Scientist: Which surface of the target does this minibinder cover?

Colleague: It lies along an exposed strand of an enterobacterial ribonuclease P protein component, between basic helical residues and a hydrophobic patch. All structures and outcomes here are computed, with no experimental check.

Scientist: The target sequence is: MFSFNLTKNKRLITSDFNLIFKKSNKLNNLYFTILNKKNKIQYSRIGIIISKKIVRKIYIRNRFKRIIREYFRLNQYYFLNRDYIIILNNKNVLKINTFYFKRYLKNIWSSFKKKI

The starting binder, our first reference, is: DDDDNVIEFKLDMDSPDFEDALIAKIKEVQSMGLPKPQRYRVVGDEHELEFDPDSGDMSLIHAAVAKLQDDDQ

This is the structural model for those sequences.
């Protein structure tokens, strides 16, 4: 049984979010961080956070978001049904081409593939 | 896979009221009778957030933003 604190919205700000962010809910690789949480629906959803300090040009941020969303759209039914947030907060992502970008994107989701 | 049908908000992602402000903005758009967008986009000073419109539980998004703010120290 979870702590009583989960029933109070105001108390969900800082301390209760730390309970949600147990290591099993947060993974990272060299370029990406993925946060995830079980949801109340029968399909997965995606959110994307990009640092404007690291990726300063709008057209590059839009390209990265497009690649991430397309990967999710094509592969989502192979993943556990969860809400996902992909965080791009590492400047080294600017040094790799689309092929390696996609490889690390596949890698960050690999722990959430459904068993076949 | 196009960027059409996105509704964008400029909000202070560092505000303690961010989650409530975002929810209020989404409800305001919905009350206008506009078609449901493919995505919502939030533009803050330091980060961009983009998410599917059915993400009614904002706690994960709020925590992710708060975690990024802590890591900027």
């Amino acid at each position: 049984m979870f702590s009583f604190n989960l029933t109070k919205n105001k108390r969900l700000i800082t301390s209760d979010f730390n309970l949600i962010f147990k290591k099993s809910n947060k993974l990272n690789n060299l370029y990406f961080t993925i946060l995830n949480k079980k949801n109340k629906i029968q399909y997965s959803r995606i959110g994307i956070i990009i640092s404007k300090k690291i990726v300063r040009k709008i057209y590059i941020r839009n390209r990265f978001k497009r690649i991430i969303r397309e990967y999710f759209r094509l592969n989502q039914y192979y993943f556990l049904n969860r809400d996902y947030i992909i965080i791009l907060n590492n400047k080294n992502v600017l040094k790799i081409n689309t092929f390696y970008f996609k490889r690390y994107l596949k890698n960050i989701w690999s722990s959430f593939k459904k068993k076949i | 896979d196009d960027d059409d049908n996105v509704i964008e908000f400029k909000l202070d992602m560092d505000s303690p009221d961010f989650e409530d402000a975002l929810i209020a903005k989404i409800k305001e758009v919905q009350s206008m009778g506009l078609p449901k967008p493919q995505r919502y986009r939030v533009v803050g000073d330091e980060h961009e957030l983009e998410f599917d419109p059915d993400s009614g539980d904002m706690s994960l998004i709020h925590a992710a933003v708060a975690k990024l703010q802590d890591d900027d120290q």

Binder E48 pairs backbones with target I50 and forms salt bridges to R61 and K65. Binder D57 bridges to target K37, and binder L68 touches target I49. Does E48D+D57E+L68Y improve or worsen binding?

Colleague: It greatly worsens predicted binding, and no reliable complex emerges. The shorter aspartate may fall short of its basic partners, but the substitutions' effects cannot be separated.

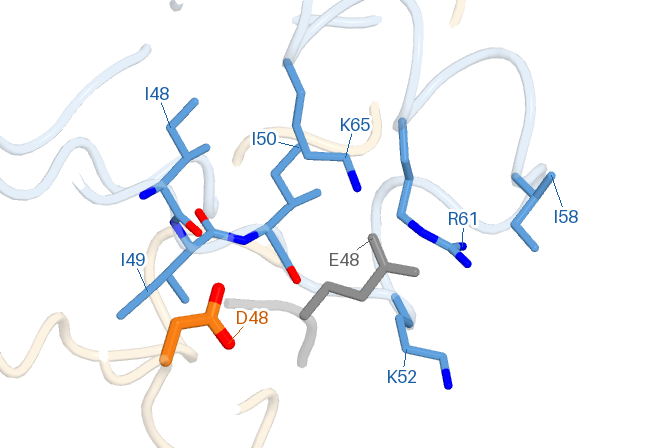
Binder E48D near target I50, R61 and K65, with the old side chain gray, the new one orange and target residues blue. Dashes in these pictures mark polar contacts in a single prediction; the text counts only contacts that most of the models share.

Scientist: Binder E46 and E50 pair backbones with target K52 and I48, respectively, while binder D54 hydrogen-bonds to target Y43. What is the net effect of E46N+E50P+D54A?

Colleague: A large predicted loss, with no dependable placement. Proline lacks the amide hydrogen for strand pairing and removes E50's salt bridges to target K65 and R69, making it a plausible culprit.

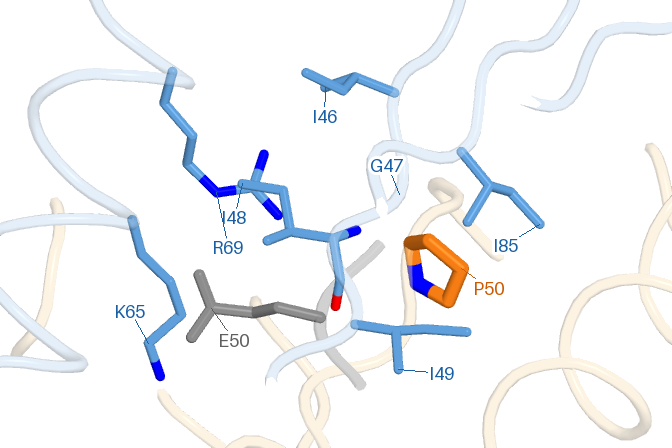
Binder E50P near target I48, K65 and R69.

Scientist: L68, on the binder's second helix, rests against target I49. Tell me what L68I does to affinity.

Colleague: It leaves predicted affinity about unchanged. Isoleucine still meets I49, so either aliphatic shape seems acceptable. The reference keeps leucine.

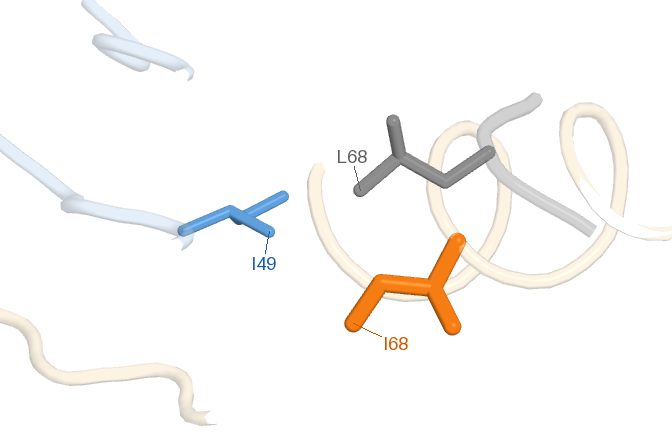
Binder L68I beside target I49.

Scientist: On that helix, binder A63 touches target F21. Would A63L hurt the binder's grip?

Colleague: No, it is predicted to improve it greatly, and this becomes the reference. The binder shifts, and leucine reaches target F21, L35, N36 and I85, probably filling hydrophobic space that alanine leaves empty.

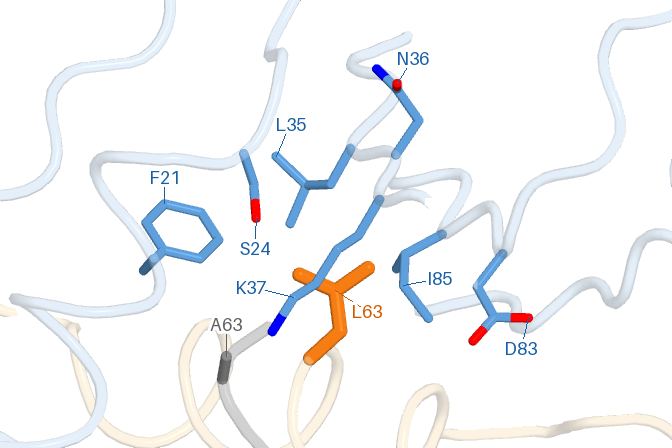
Binder A63L among target F21, L35, N36 and I85.

Scientist: Binder strand residue F51 grazes target I46 and G47, while the binder's terminal D72 and Q73 make no lasting contact. Tighter or looser after F51Y+D72E+Q73E?

Colleague: Much looser, as modelled, with no convincing bound arrangement. The added hydroxyl might be awkward to bury, but such sparse contacts don't explain the loss.

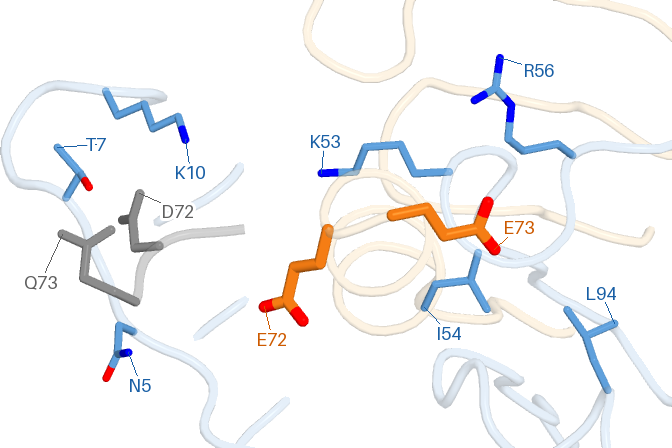
Binder D72E and Q73E, with target residues including K10, K53 and R56.

Scientist: H47, on the binder's pairing strand, lies against target I49 and S51. Does H47Y improve or worsen binding?

Colleague: It worsens predicted binding. Tyrosine keeps those neighbors, but the binder moves, and its D57 and L60 lose contacts with target R45 and I46, respectively. The larger ring may disturb the overall fit.

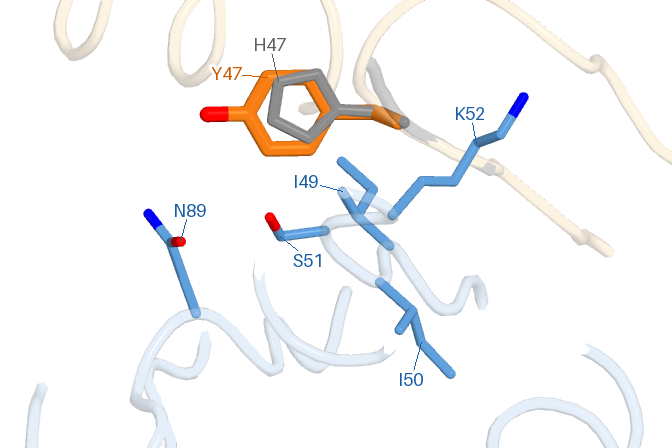
Binder H47Y beside target I49 and S51.

Scientist: Binder helix residue K67 leans on target L35 and I87. What is the net effect of K67M?

Colleague: A predicted gain, so K67M joins A63L in the reference. The binder resettles, with methionine also touching target T33, I34, I49 and I85. This largely nonpolar surface probably prefers a flexible chain without lysine's charge.

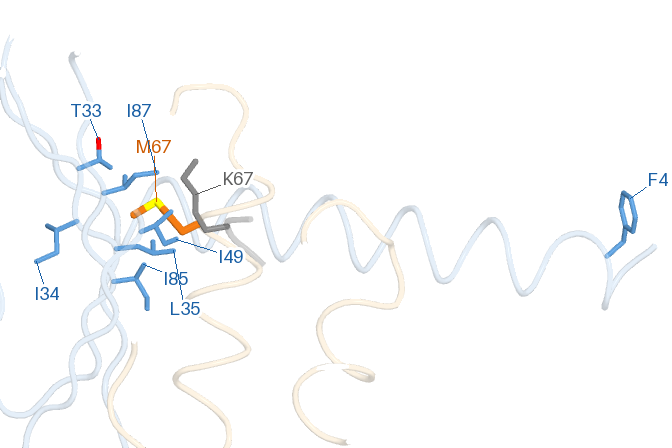
Binder K67M among target T33, L35, I49, I85 and I87.

Scientist: Binder loop residue G56 has no regular target partner. What does G56D do to affinity?

Colleague: Predicted affinity is essentially unchanged. Aspartate finds no partner either, which probably explains that, and the reference keeps glycine.

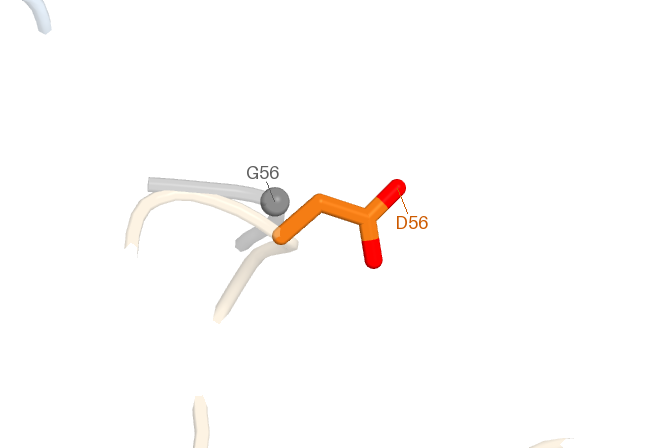
Binder G56D, with no target residue close enough to show.

Scientist: Binder D45 brushes target K52, binder L49 touches target I49, and binder S59 hydrogen-bonds to target R45 and D83. Would D45S+L49M+S59N hurt the grip?

Colleague: Yes, it is expected to weaken it. Serine and methionine keep the old contacts, but the binder shifts and its N59 merely skims target K37. Losing the helix serine's hydrogen bonds may contribute, though that substitution isn't isolated.

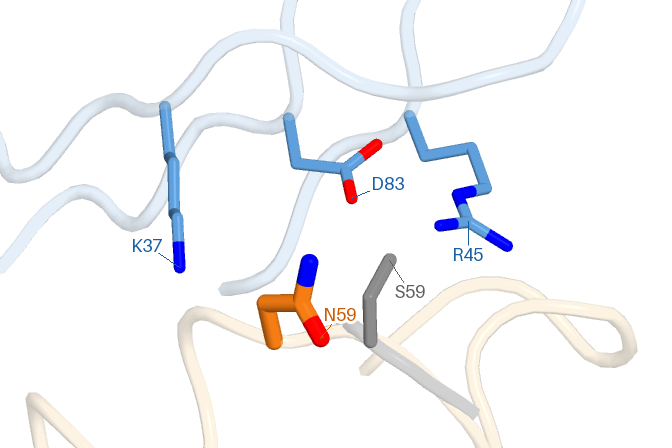
Binder S59N near target K37, R45 and D83.

Scientist: Binder strand residue V43 just reaches target K52, while binder L63 and M67 cover the patch around target L35 and I85. Tighter or looser after V43S+L63A+M67R?

Colleague: Far looser, by prediction. Serine gains a hydrogen bond to K52, but alanine scarcely reaches the patch and arginine sits against the target's positive K26. Lost hydrophobic contact and charge repulsion probably combine.

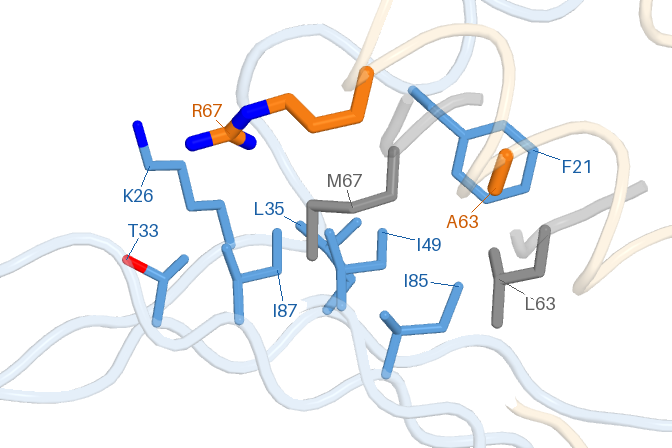
Binder M67R and L63A near target F21, K26, L35 and I85.

Scientist: Binder E50 bridges to target K65 and R69, while binder L60 and L63 both touch target D83 and I85. Does E50W+L60M+L63R improve or worsen binding?

Colleague: It sharply worsens predicted binding, leaving no trustworthy arrangement. Tryptophan cannot form those salt bridges and arginine brings charge to the hydrophobic patch, so either could be responsible.

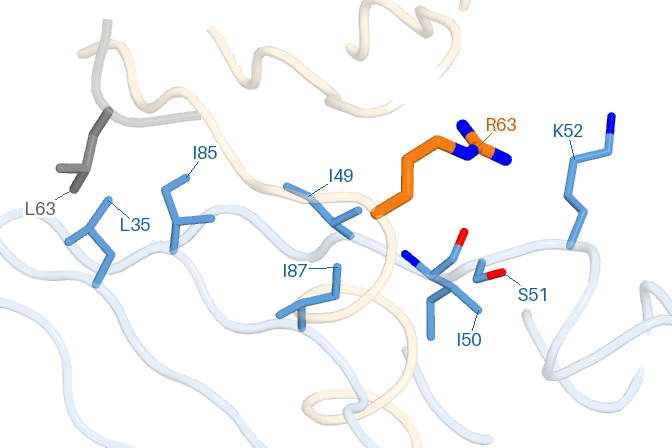
Binder L63R, with target L35, I49, I85 and I87.

Scientist: Binder strand residue R39 sits against like-charged target R69. What is the net effect of R39Y+E50R+L63N, which also replaces that same glutamate and leucine?

Colleague: A large computed loss, without a credible complex. Any relief of repulsion at binder position 39 is probably outweighed by putting arginine opposite basic residues and polar asparagine opposite hydrophobic ones.

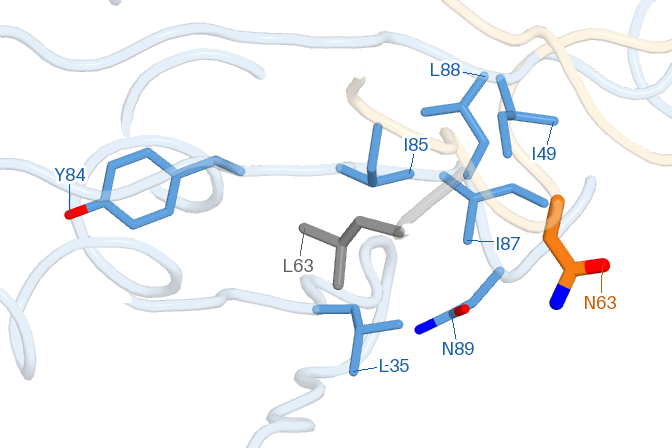
Binder L63N, with target L35, I49, I85 and I87.

Scientist: Binder E50 reaches both target K65 and R69. Tell me what E50D alone does to affinity.

Colleague: It lowers predicted affinity. Aspartate keeps the backbone pairing with target I48 and the K65 bridge, but loses R69. Length appears to matter as well as charge.

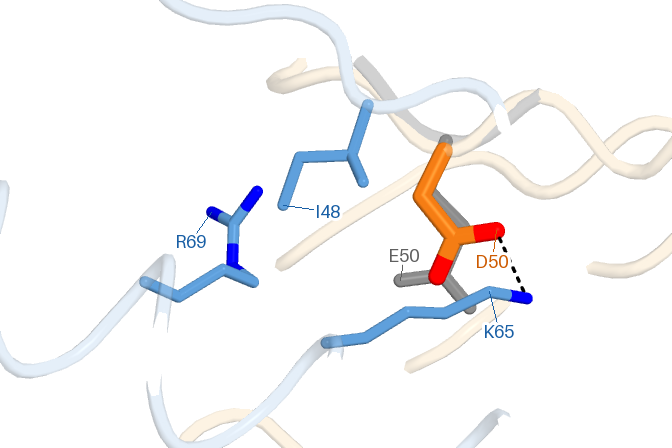
Binder E50D near target I48, K65 and R69.

Scientist: Binder L49 touches target I49, next to the binder's bridging E50, and its L63 covers the hydrophobic patch. Would L49F+E50D+L63A hurt the grip?

Colleague: Yes, predicted binding weakens greatly. The binder shifts and phenylalanine adds target G47 and I85, but aspartate misses target R69 and alanine retains only target F21. The drop exceeds that of E50D alone, plausibly because the helpful A63L is undone.

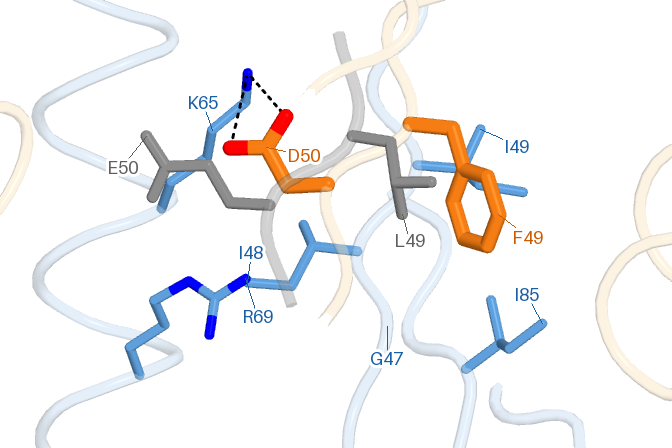
Binder E50D and L49F near target G47, I49, K65, R69 and I85.

Scientist: Binder strand residue D52 hydrogen-bonds to the backbone of target I46 and touches target R45. Tighter or looser after D52W?

Colleague: Neither, really, in the prediction. Those hydrogen bonds disappear, but tryptophan lies against target I46 and R69, perhaps compensating. The reference keeps aspartate.

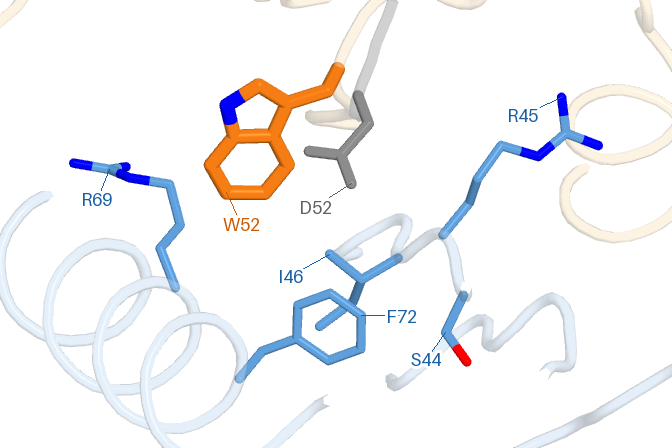
Binder D52W near target R45, I46 and R69.

Scientist: In the adjoining binder loop, P53 and S55 lightly brush target R45, and G56 has no stable partner. Does P53S+S55I+G56D improve or worsen binding?

Colleague: It improves predicted binding and becomes the reference. Serine makes no lasting contact, but isoleucine rests against target R45 and aspartate forms a salt bridge to it. The binder shifts, its D57 and S59 trading R45 for target K37. Since G56D alone is neutral, its bridge probably depends on the neighboring substitutions.

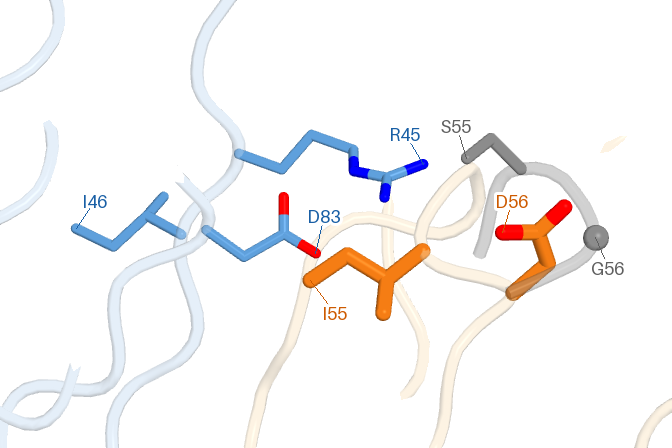
Binder S55I and G56D near target R45, I46 and D83.

Scientist: Which design is best overall?

Colleague: The one carrying P53S+S55I+G56D+A63L+K67M, predicted to bind far better than the start, with a confidently modelled interface. Its sequence is: DDDDNVIEFKLDMDSPDFEDALIAKIKEVQSMGLPKPQRYRVVGDEHELEFDSDIDDMSLIHLAVAMLQDDDQ

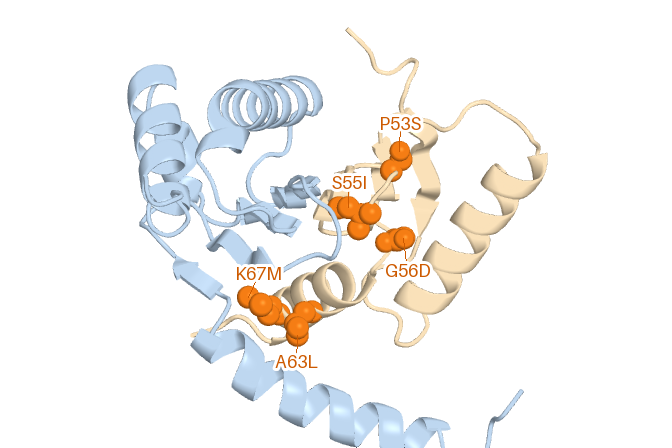
The whole final complex, with the target pale blue, the binder pale orange and side chains that differ from the start as orange spheres.

Scientist: So what does this target want from a binder?

Colleague: The predictions favor a strand, around binder positions 46 to 52, paired with the target's backbone. Glutamates at binder 48 and 50 meet target R61, K65 and R69, with the clearest evidence for length at 50.

They also favor sizeable nonpolar side chains on the binder helix, with L60, L63 and M67 over target F21, L35 and I85. How these share the patch varies: in the final design, binder L60 covers most of it, while L63 touches only target F21 and M67 meets target K26 and L35. In the binder loop, I55 and acids at 56 and 57 together suit target R45 and K37.

The predictions argue against tyrosine at binder 47 and a shorter acid at 50. On the less direct evidence of combined substitutions, they also disfavor proline in the pairing strand, loss of the negative charge at 50, small or polar residues at 63, and positive charge facing the hydrophobic patch.